# Replacements in a minibinder against an SIS domain-containing protein

The target is an SIS domain-containing protein from Lactococcus garvieae.

Target sequence: MSPEYTALIDEAAKLIEETEYTVFMGVGTSGALADYGTKYFNNAGLPAFEVIDPYQPLMTNNAKTMTVVALSISGKTNFIIAQIIAYKRDGVKVIAITNEANNTMANMADISIPYNVAHEGSKVHALGNLTTQLPVMAILEQLAHKTQERRQNKKDKRTDNTFKSNFI

Starting binder sequence: MSEEEEILEKYSARLLAELGKDPKNKKDVINVLKNALKGNDDESIEFAKFLVKDLDLKDNVEEIKEIFSGEEIEKLIALLKEQ

This is the structural model for those sequences.
Amino acid sequence: MSPEYTALIDEAAKLIEETEYTVFMGVGTSGALADYGTKYFNNAGLPAFEVIDPYQPLMTNNAKTMTVVALSISGKTNFIIAQIIAYKRDGVKVIAITNEANNTMANMADISIPYNVAHEGSKVHALGNLTTQLPVMAILEQLAHKTQERRQNKKDKRTDNTFKSNFI
Amino acid sequence: MSEEEEILEKYSARLLAELGKDPKNKKDVINVLKNALKGNDDESIEFAKFLVKDLDLKDNVEEIKEIFSGEEIEKLIALLKEQ
């Protein structure tokens, strides 16, 4: 793993750690991965919810309580972009996971995590996207593990400082 | 694009236009339109039509000239004529 990638995962995990729960969102196959991330986070003891229904009103936001993880291969999914604009207006931090580093979602996000794989279009649907999303699953798992690690390190620091205080 | 995809794109354009009424969001919403104008595929063009309609840009010629490049203006004018 490159140092740049490792730093992005750590920065994103820091944002997640600083709030109470994570909200995942995506459309189509990225919606399935949002569900995966939600379940994986909850299994790891990290409270998470998914935005499933694109026709629901925008949720009430709270910058202290939630971090958003937005998934899109292209970074041009207009429904997700609208959600990002609304969340950022309310001060909610947004992490974008997209294939390329330069796109609408990545440029709007507080942290952008690209996975840079070769594009693969659908032979059946002219606008279909068969670009692999296996790296997204890996990113979601690494975010969960890094967040757990950061929480454990914070607990160890508090315990260590308390121990020092008691014996100095 | 499928009927479901078209409905979602129309709804997305409406949400973006409503968000753009707030001056704090307007720059971001305009950048979404600029990105759609760069596309030559039917989906990008159709989304741009929906957003241009919902933003109601017809009465803001001076604002249009300040915000958009010459190429963007040409595409925008074509889309506005379809209204």

All structures and binding changes described here are computational predictions, not experimental observations.

## L19I+F47H

Problem: The starting binder is the reference, meaning the best design so far. What does L19I+F47H do to it?

Solution: Predicted binding is greatly reduced, so the reference stays. In the reference, L19 in helix 1 rests against target A82, I85 and A86, and F47 in helix 3 against target N78. The variant has no reliable docked structure, so neither replacement can be singled out.

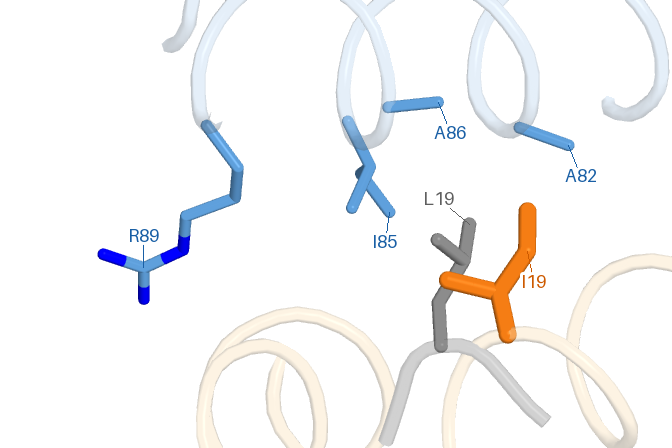
L19I beside target A82, I85, A86 and R89, with the old side chain gray, the new one orange and target residues blue. These views use one predicted model apiece and draw its polar contacts as dashes; the text goes by what most predictions agree on, which may be fewer bonds.

## L19F+F47Q

Problem: How does L19F+F47Q fare at the same positions?

Solution: It is predicted to bind far more weakly and is dropped. No dependable binding mode emerges. Phenylalanine may crowd the target patch that leucine fits, or glutamine may poorly replace the ring lying against target N78.

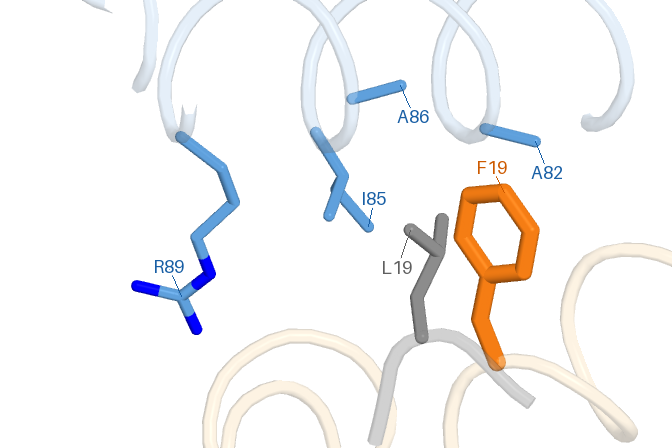
L19F with target A82, I85, A86 and R89.

## Y11F+D41N

Problem: What follows from Y11F+D41N?

Solution: Predicted binding falls sharply, and the reference stands. The binder's Y11, in helix 1, lies against target Y55 and F79, while its loop residue D41 has no lasting contact. Removing a hydroxyl and a charge leaves the docking uncertain, which these contacts do not explain.

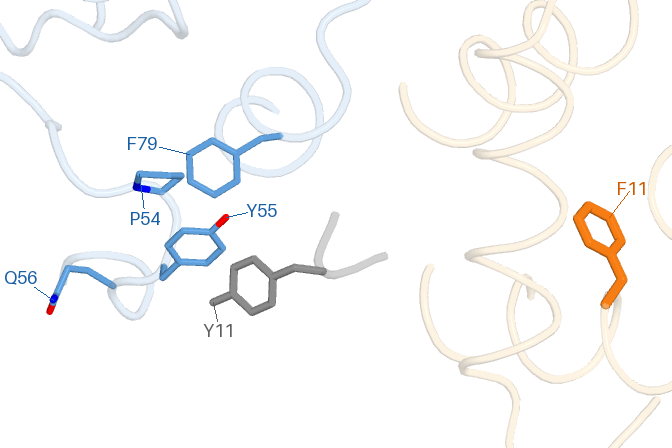
Y11F, laid onto the reference pose, with target P54, Y55, Q56 and F79.

## L16F+K24L

Problem: What is the effect of L16F+K24L?

Solution: The pair is expected to reduce affinity greatly and is discarded. The binder's L16, in helix 1, meets target A82, and its loop residue K24 only grazes target R89. A ring may be too bulky opposite that alanine, but without a credible complex this remains a guess.

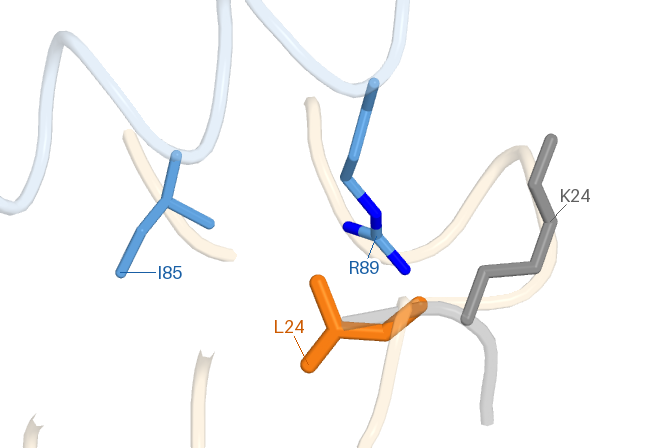
K24L with target I85 and R89.

## L8Q+Y11L

Problem: How does helix 1 respond to L8Q+Y11L?

Solution: The variant is predicted to bind much more weakly and is not kept. L11 retains the tyrosine's contacts with target Y55 and F79, but Q8 loses the leucine's hold on target P54, Y55 and F79, and the binder shifts. A polar amide probably suits this hydrophobic patch poorly.

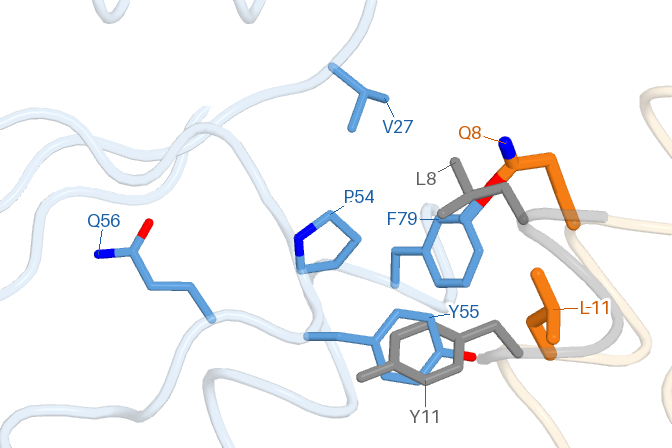
L8Q+Y11L with target V27, P54, Y55, Q56 and F79.

## L8V+D41L

Problem: Where does L8V+D41L leave the binder?

Solution: Predicted binding is strongly reduced, so nothing carries forward. The variant cannot be placed reliably. Valine may be too short to reach target P54, Y55 and F79, though the binder's loss of D41 could also matter.

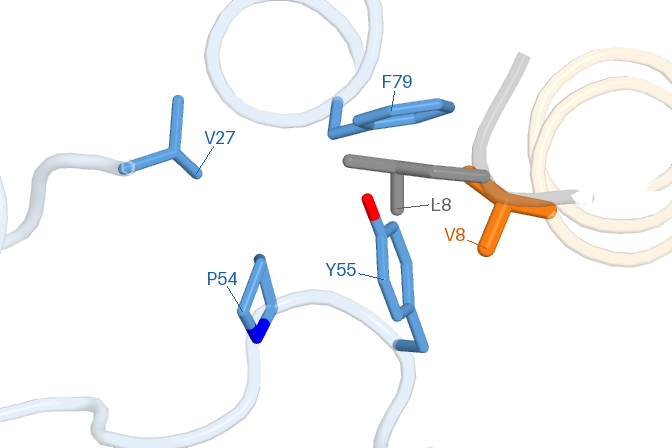
L8V with target V27, P54, Y55 and F79.

## Y11H+K38S

Problem: What happens with Y11H+K38S?

Solution: Predicted binding is improved, and this variant becomes the reference. H11 keeps a ring against target Y55 and trades contact with target F79 for a hydrogen bond to the target's P54 backbone. Binder position 38, in helix 2, has no persistent contact either way. The binder's K24 backbone and N25 also gain hydrogen bonds to target R89. These polar links plausibly help, though neither replacement is tested alone.

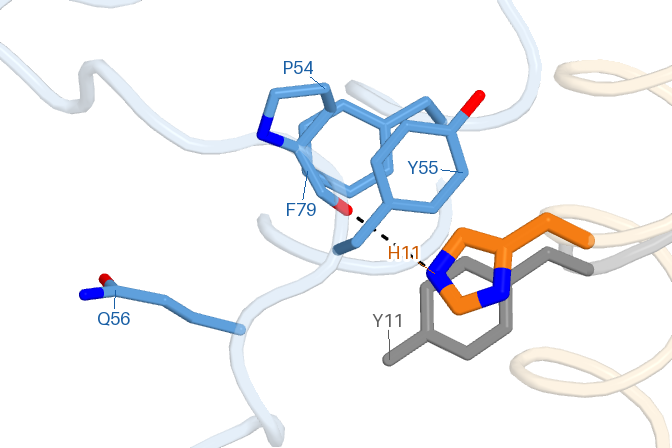
Y11H with target P54, Y55, Q56 and F79.

## L15R+N25T

Problem: How does L15R+N25T compare with this reference?

Solution: The pair is predicted to strengthen binding and joins Y11H+K38S in the new reference. In helix 1, L15 lies against target F79, whereas the long, polar R15 hydrogen-bonds to the target's P54 backbone. In the loop, T25 keeps the asparagine's contact with target I85 and leans on target R89 instead of hydrogen-bonding to it.

The binder's K24 also loses its hydrogen bond to that arginine, but D22 gains a salt bridge to it, and binder E43 meets target H125. The benefit may come from the whole rearrangement.

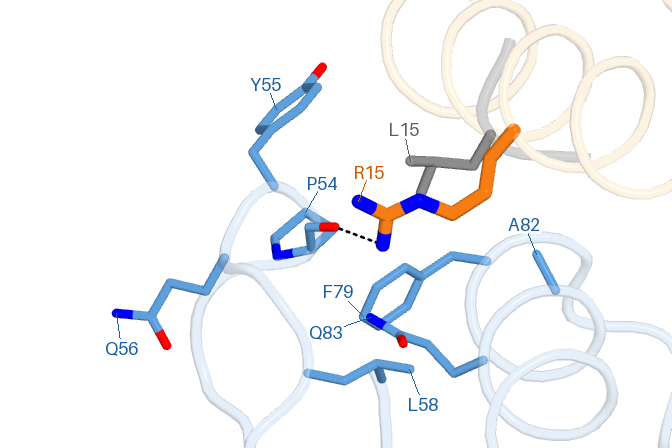
L15R with target P54, Y55, Q56, L58, F79, A82 and Q83.

## L19M+V32T

Problem: What does L19M+V32T bring?

Solution: Predicted binding is essentially unchanged, so the reference is retained. Flexible, hydrophobic M19 covers target A82, I85 and A86 as leucine does. In helix 2, T32 settles against target I81, which valine only skims. Binder D41 gains a salt bridge to target K76, while binder E43 leaves target H125.

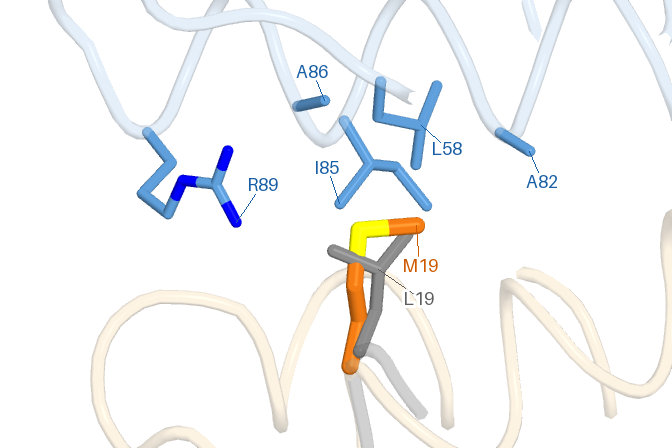
L19M with target L58, A82, I85, A86 and R89.

## E5I+D28L

Problem: What comes of exchanging two acids for hydrophobic residues in E5I+D28L?

Solution: Expected affinity stays about level, and the pair is not adopted. In helix 1, I5 reaches target H125 and L127, where glutamate only brushes L127. In helix 2, L28 meets target I85 as aspartate does. Losing the salt bridge from binder D22 to target R89 may offset the added packing.

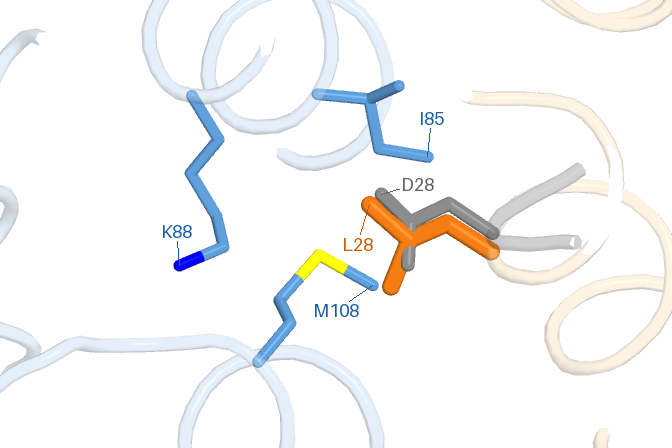
D28L with target I85, K88 and M108.

## E5N+E9R

Problem: How does E5N+E9R affect binding?

Solution: It is predicted to weaken binding greatly and is set aside. Neither new helix 1 residue holds a contact, and binder E43 leaves target H125. E5 is only marginally involved, so the likelier cost is the hydrogen bond from binder E9 to target N78, which a carboxylate can accept and arginine cannot.

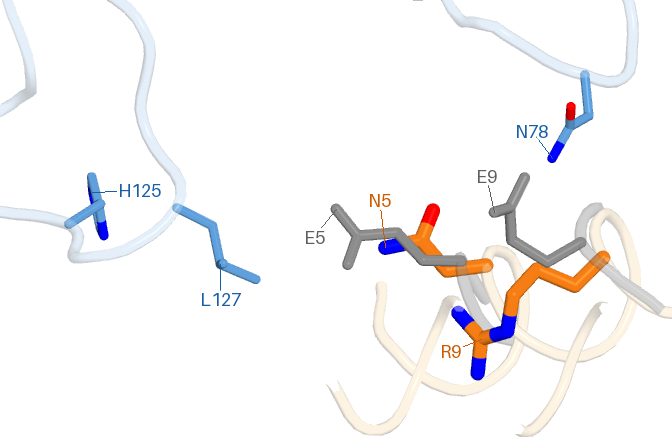
E5N+E9R with target N78, H125 and L127.

## I7L+L8I

Problem: What if two helix 1 neighbours trade side chains in I7L+L8I?

Solution: Predicted binding is about the same, and the reference remains. Binder position 7 grazes target Y55 either way. I8 keeps target P54 and exchanges target F79 for Y55, while binder R15 adds contact with target P57. A hydrophobic side chain of leucine's size seems sufficient at position 8.

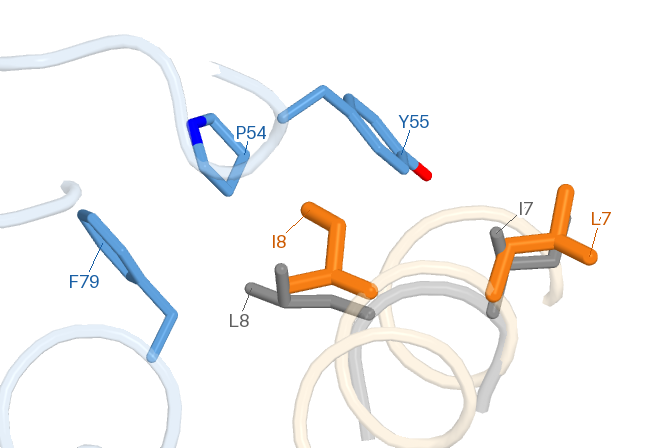
I7L+L8I with target P54, Y55 and F79.

## E9H+D41F

Problem: What should we expect from E9H+D41F?

Solution: The variant is predicted to bind far more weakly and is dropped. H9 loses the glutamate's hydrogen bond to target N78, and F41 loses the aspartate's faint contact with target V124. The binder's S12 hydrogen bond to the target's F79 backbone also disappears, as does its E43 contact with target H125. Together with E9R, this suggests that E9 helps position helix 1.

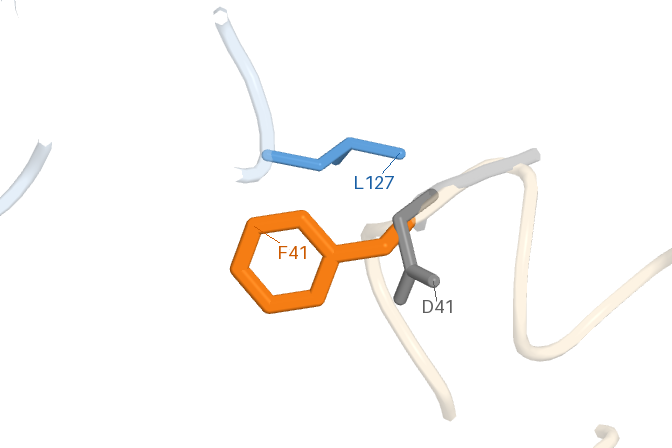
D41F with target L127, the old binder laid onto the new pose.

## L19I+D41M

Problem: How does L19I behave with a different partner, in L19I+D41M?

Solution: Predicted binding is greatly reduced, leaving the reference in place. I19 keeps target A82 and A86 but misses I85, perhaps because it branches close to the backbone. M41 skims target L127 instead of V124, and binder E43 leaves target H125. Every variant lacking D41 fares poorly, so isoleucine cannot take all the blame.

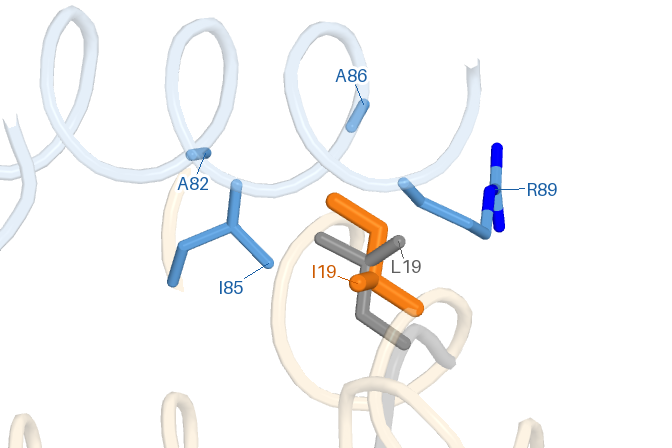
L19I with target A82, I85, A86 and R89.

## L19E+F47P

Problem: What results from L19E+F47P?

Solution: The pair is expected to reduce affinity sharply and is discarded. No trustworthy complex is obtained. Glutamate would put a charge against nonpolar target A82, I85 and A86, while proline removes the ring beside target N78 and may distort helix 3.

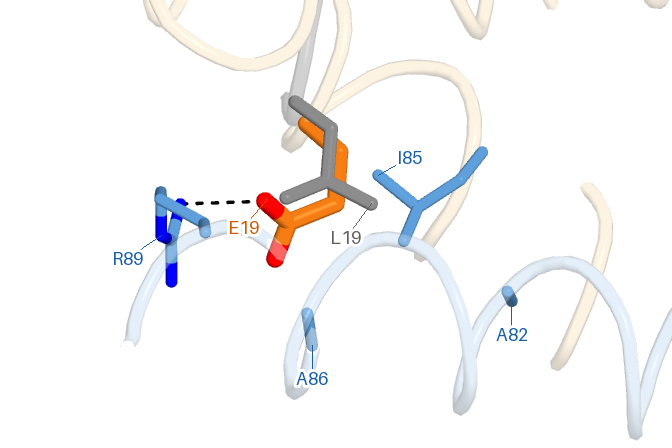
L19E with target A82, I85, A86 and R89.

## L8V+S12L

Problem: What does L8V+S12L do in helix 1?

Solution: It is predicted to weaken binding greatly and is not kept. V8 loses target P54 and F79. L12 lies against target N78 and F79 but cannot make serine's side-chain hydrogen bond to the F79 backbone. Binder L19 leaves target A82, and binder E43 leaves target H125. New contacts from binder R15, D22 and V29 to target Q83, R89 and I85, respectively, apparently do not compensate.

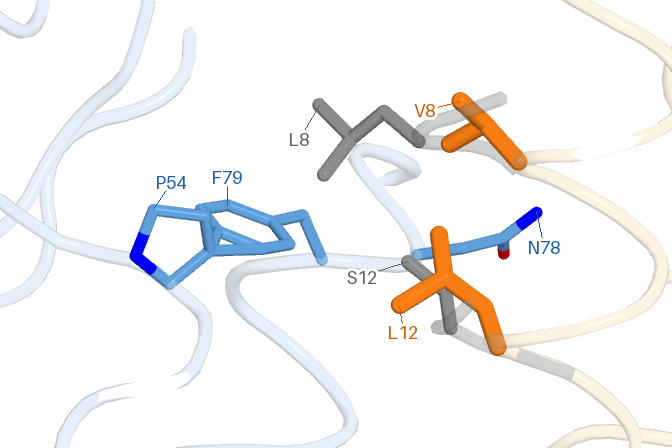
L8V+S12L with target P54, N78 and F79.

## R15I+L19A

Problem: How does R15I+L19A measure up?

Solution: Predicted binding is reduced, so the reference holds. I15 touches target A82 but gives up the hydrogen bond to the target's P54 backbone. A19 seems too small to cover the leucine's patch and only grazes target I85 and R89. The salt bridge from binder D22 to target R89 becomes simple packing, and binder K24 and E43 lose their contacts.

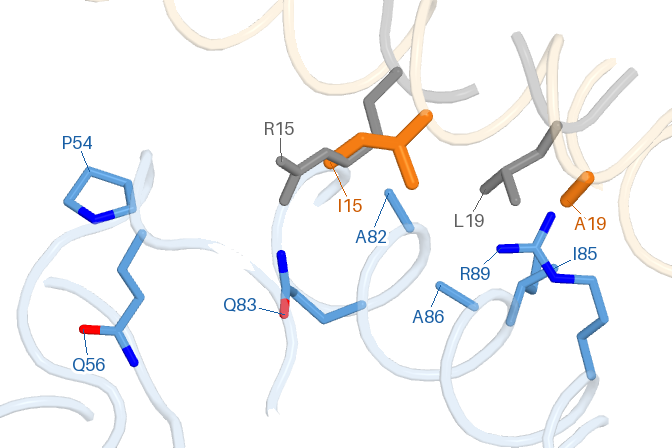
R15I+L19A with target P54, Q56, A82, Q83, I85, A86 and R89.

## I7V+D22N

Problem: What is the outcome of I7V+D22N?

Solution: Predicted binding is effectively unchanged, and the pair is not adopted. V7 brushes target Y55 as isoleucine does. Neutral N22 replaces the loop's salt bridge to target R89 with a faint contact, suggesting that the bridge is dispensable.

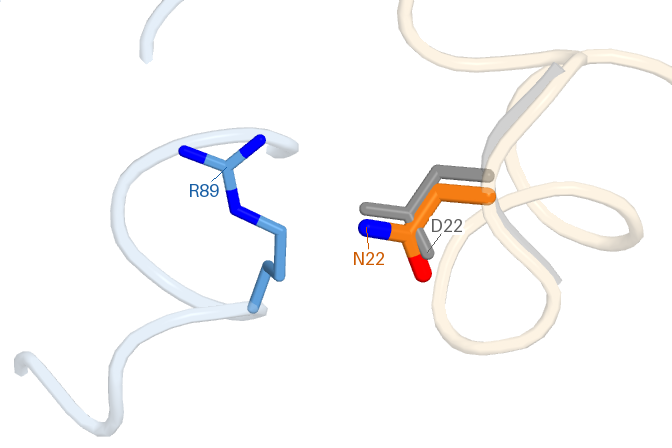
D22N with target R89.

## What this target wants from a binder

The best design carries Y11H+L15R+N25T+K38S. It is predicted to bind much more tightly than the starting binder, with a confidently modelled interface.

Final binder sequence: MSEEEEILEKHSARRLAELGKDPKTKKDVINVLKNALSGNDDESIEFAKFLVKDLDLKDNVEEIKEIFSGEEIEKLIALLKEQ

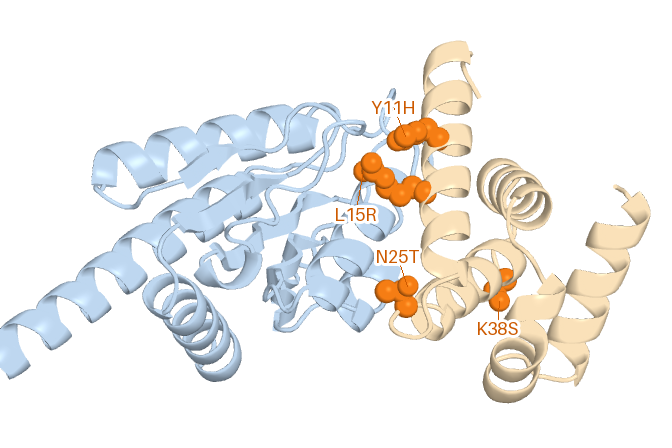
The final complex, with the target pale blue, the binder pale orange and side chains that differ from the start as orange spheres.

Because the replacements come in pairs, preferences at single positions are inferences. The predictions favor two hydrophobic anchors on helix 1: leucine or isoleucine at position 8 against the target patch of P54, Y55 and F79, and leucine or methionine at position 19 against target A82, I85 and A86. Binder L16 adds packing on target A82.

Between the anchors, they favor well-placed polar groups: binder E9 bonding to target N78, S12 to the target's F79 backbone and R15 to its P54 backbone, with H11 against target Y55. Beyond helix 1, the favored design sets T25 against target I85 and R89, N35 at target T104 and F47 against target N78. Binder positions 7, 22, 28 and 32 appear tolerant of the changes tried.

The predictions argue against short or polar side chains at binder position 8, against small, charged, aromatic or beta-branched ones at 19, and against giving up the hydrogen bonds of E9 and S12. Replacing binder D41 or F47 also calls for caution, although neither is changed alone.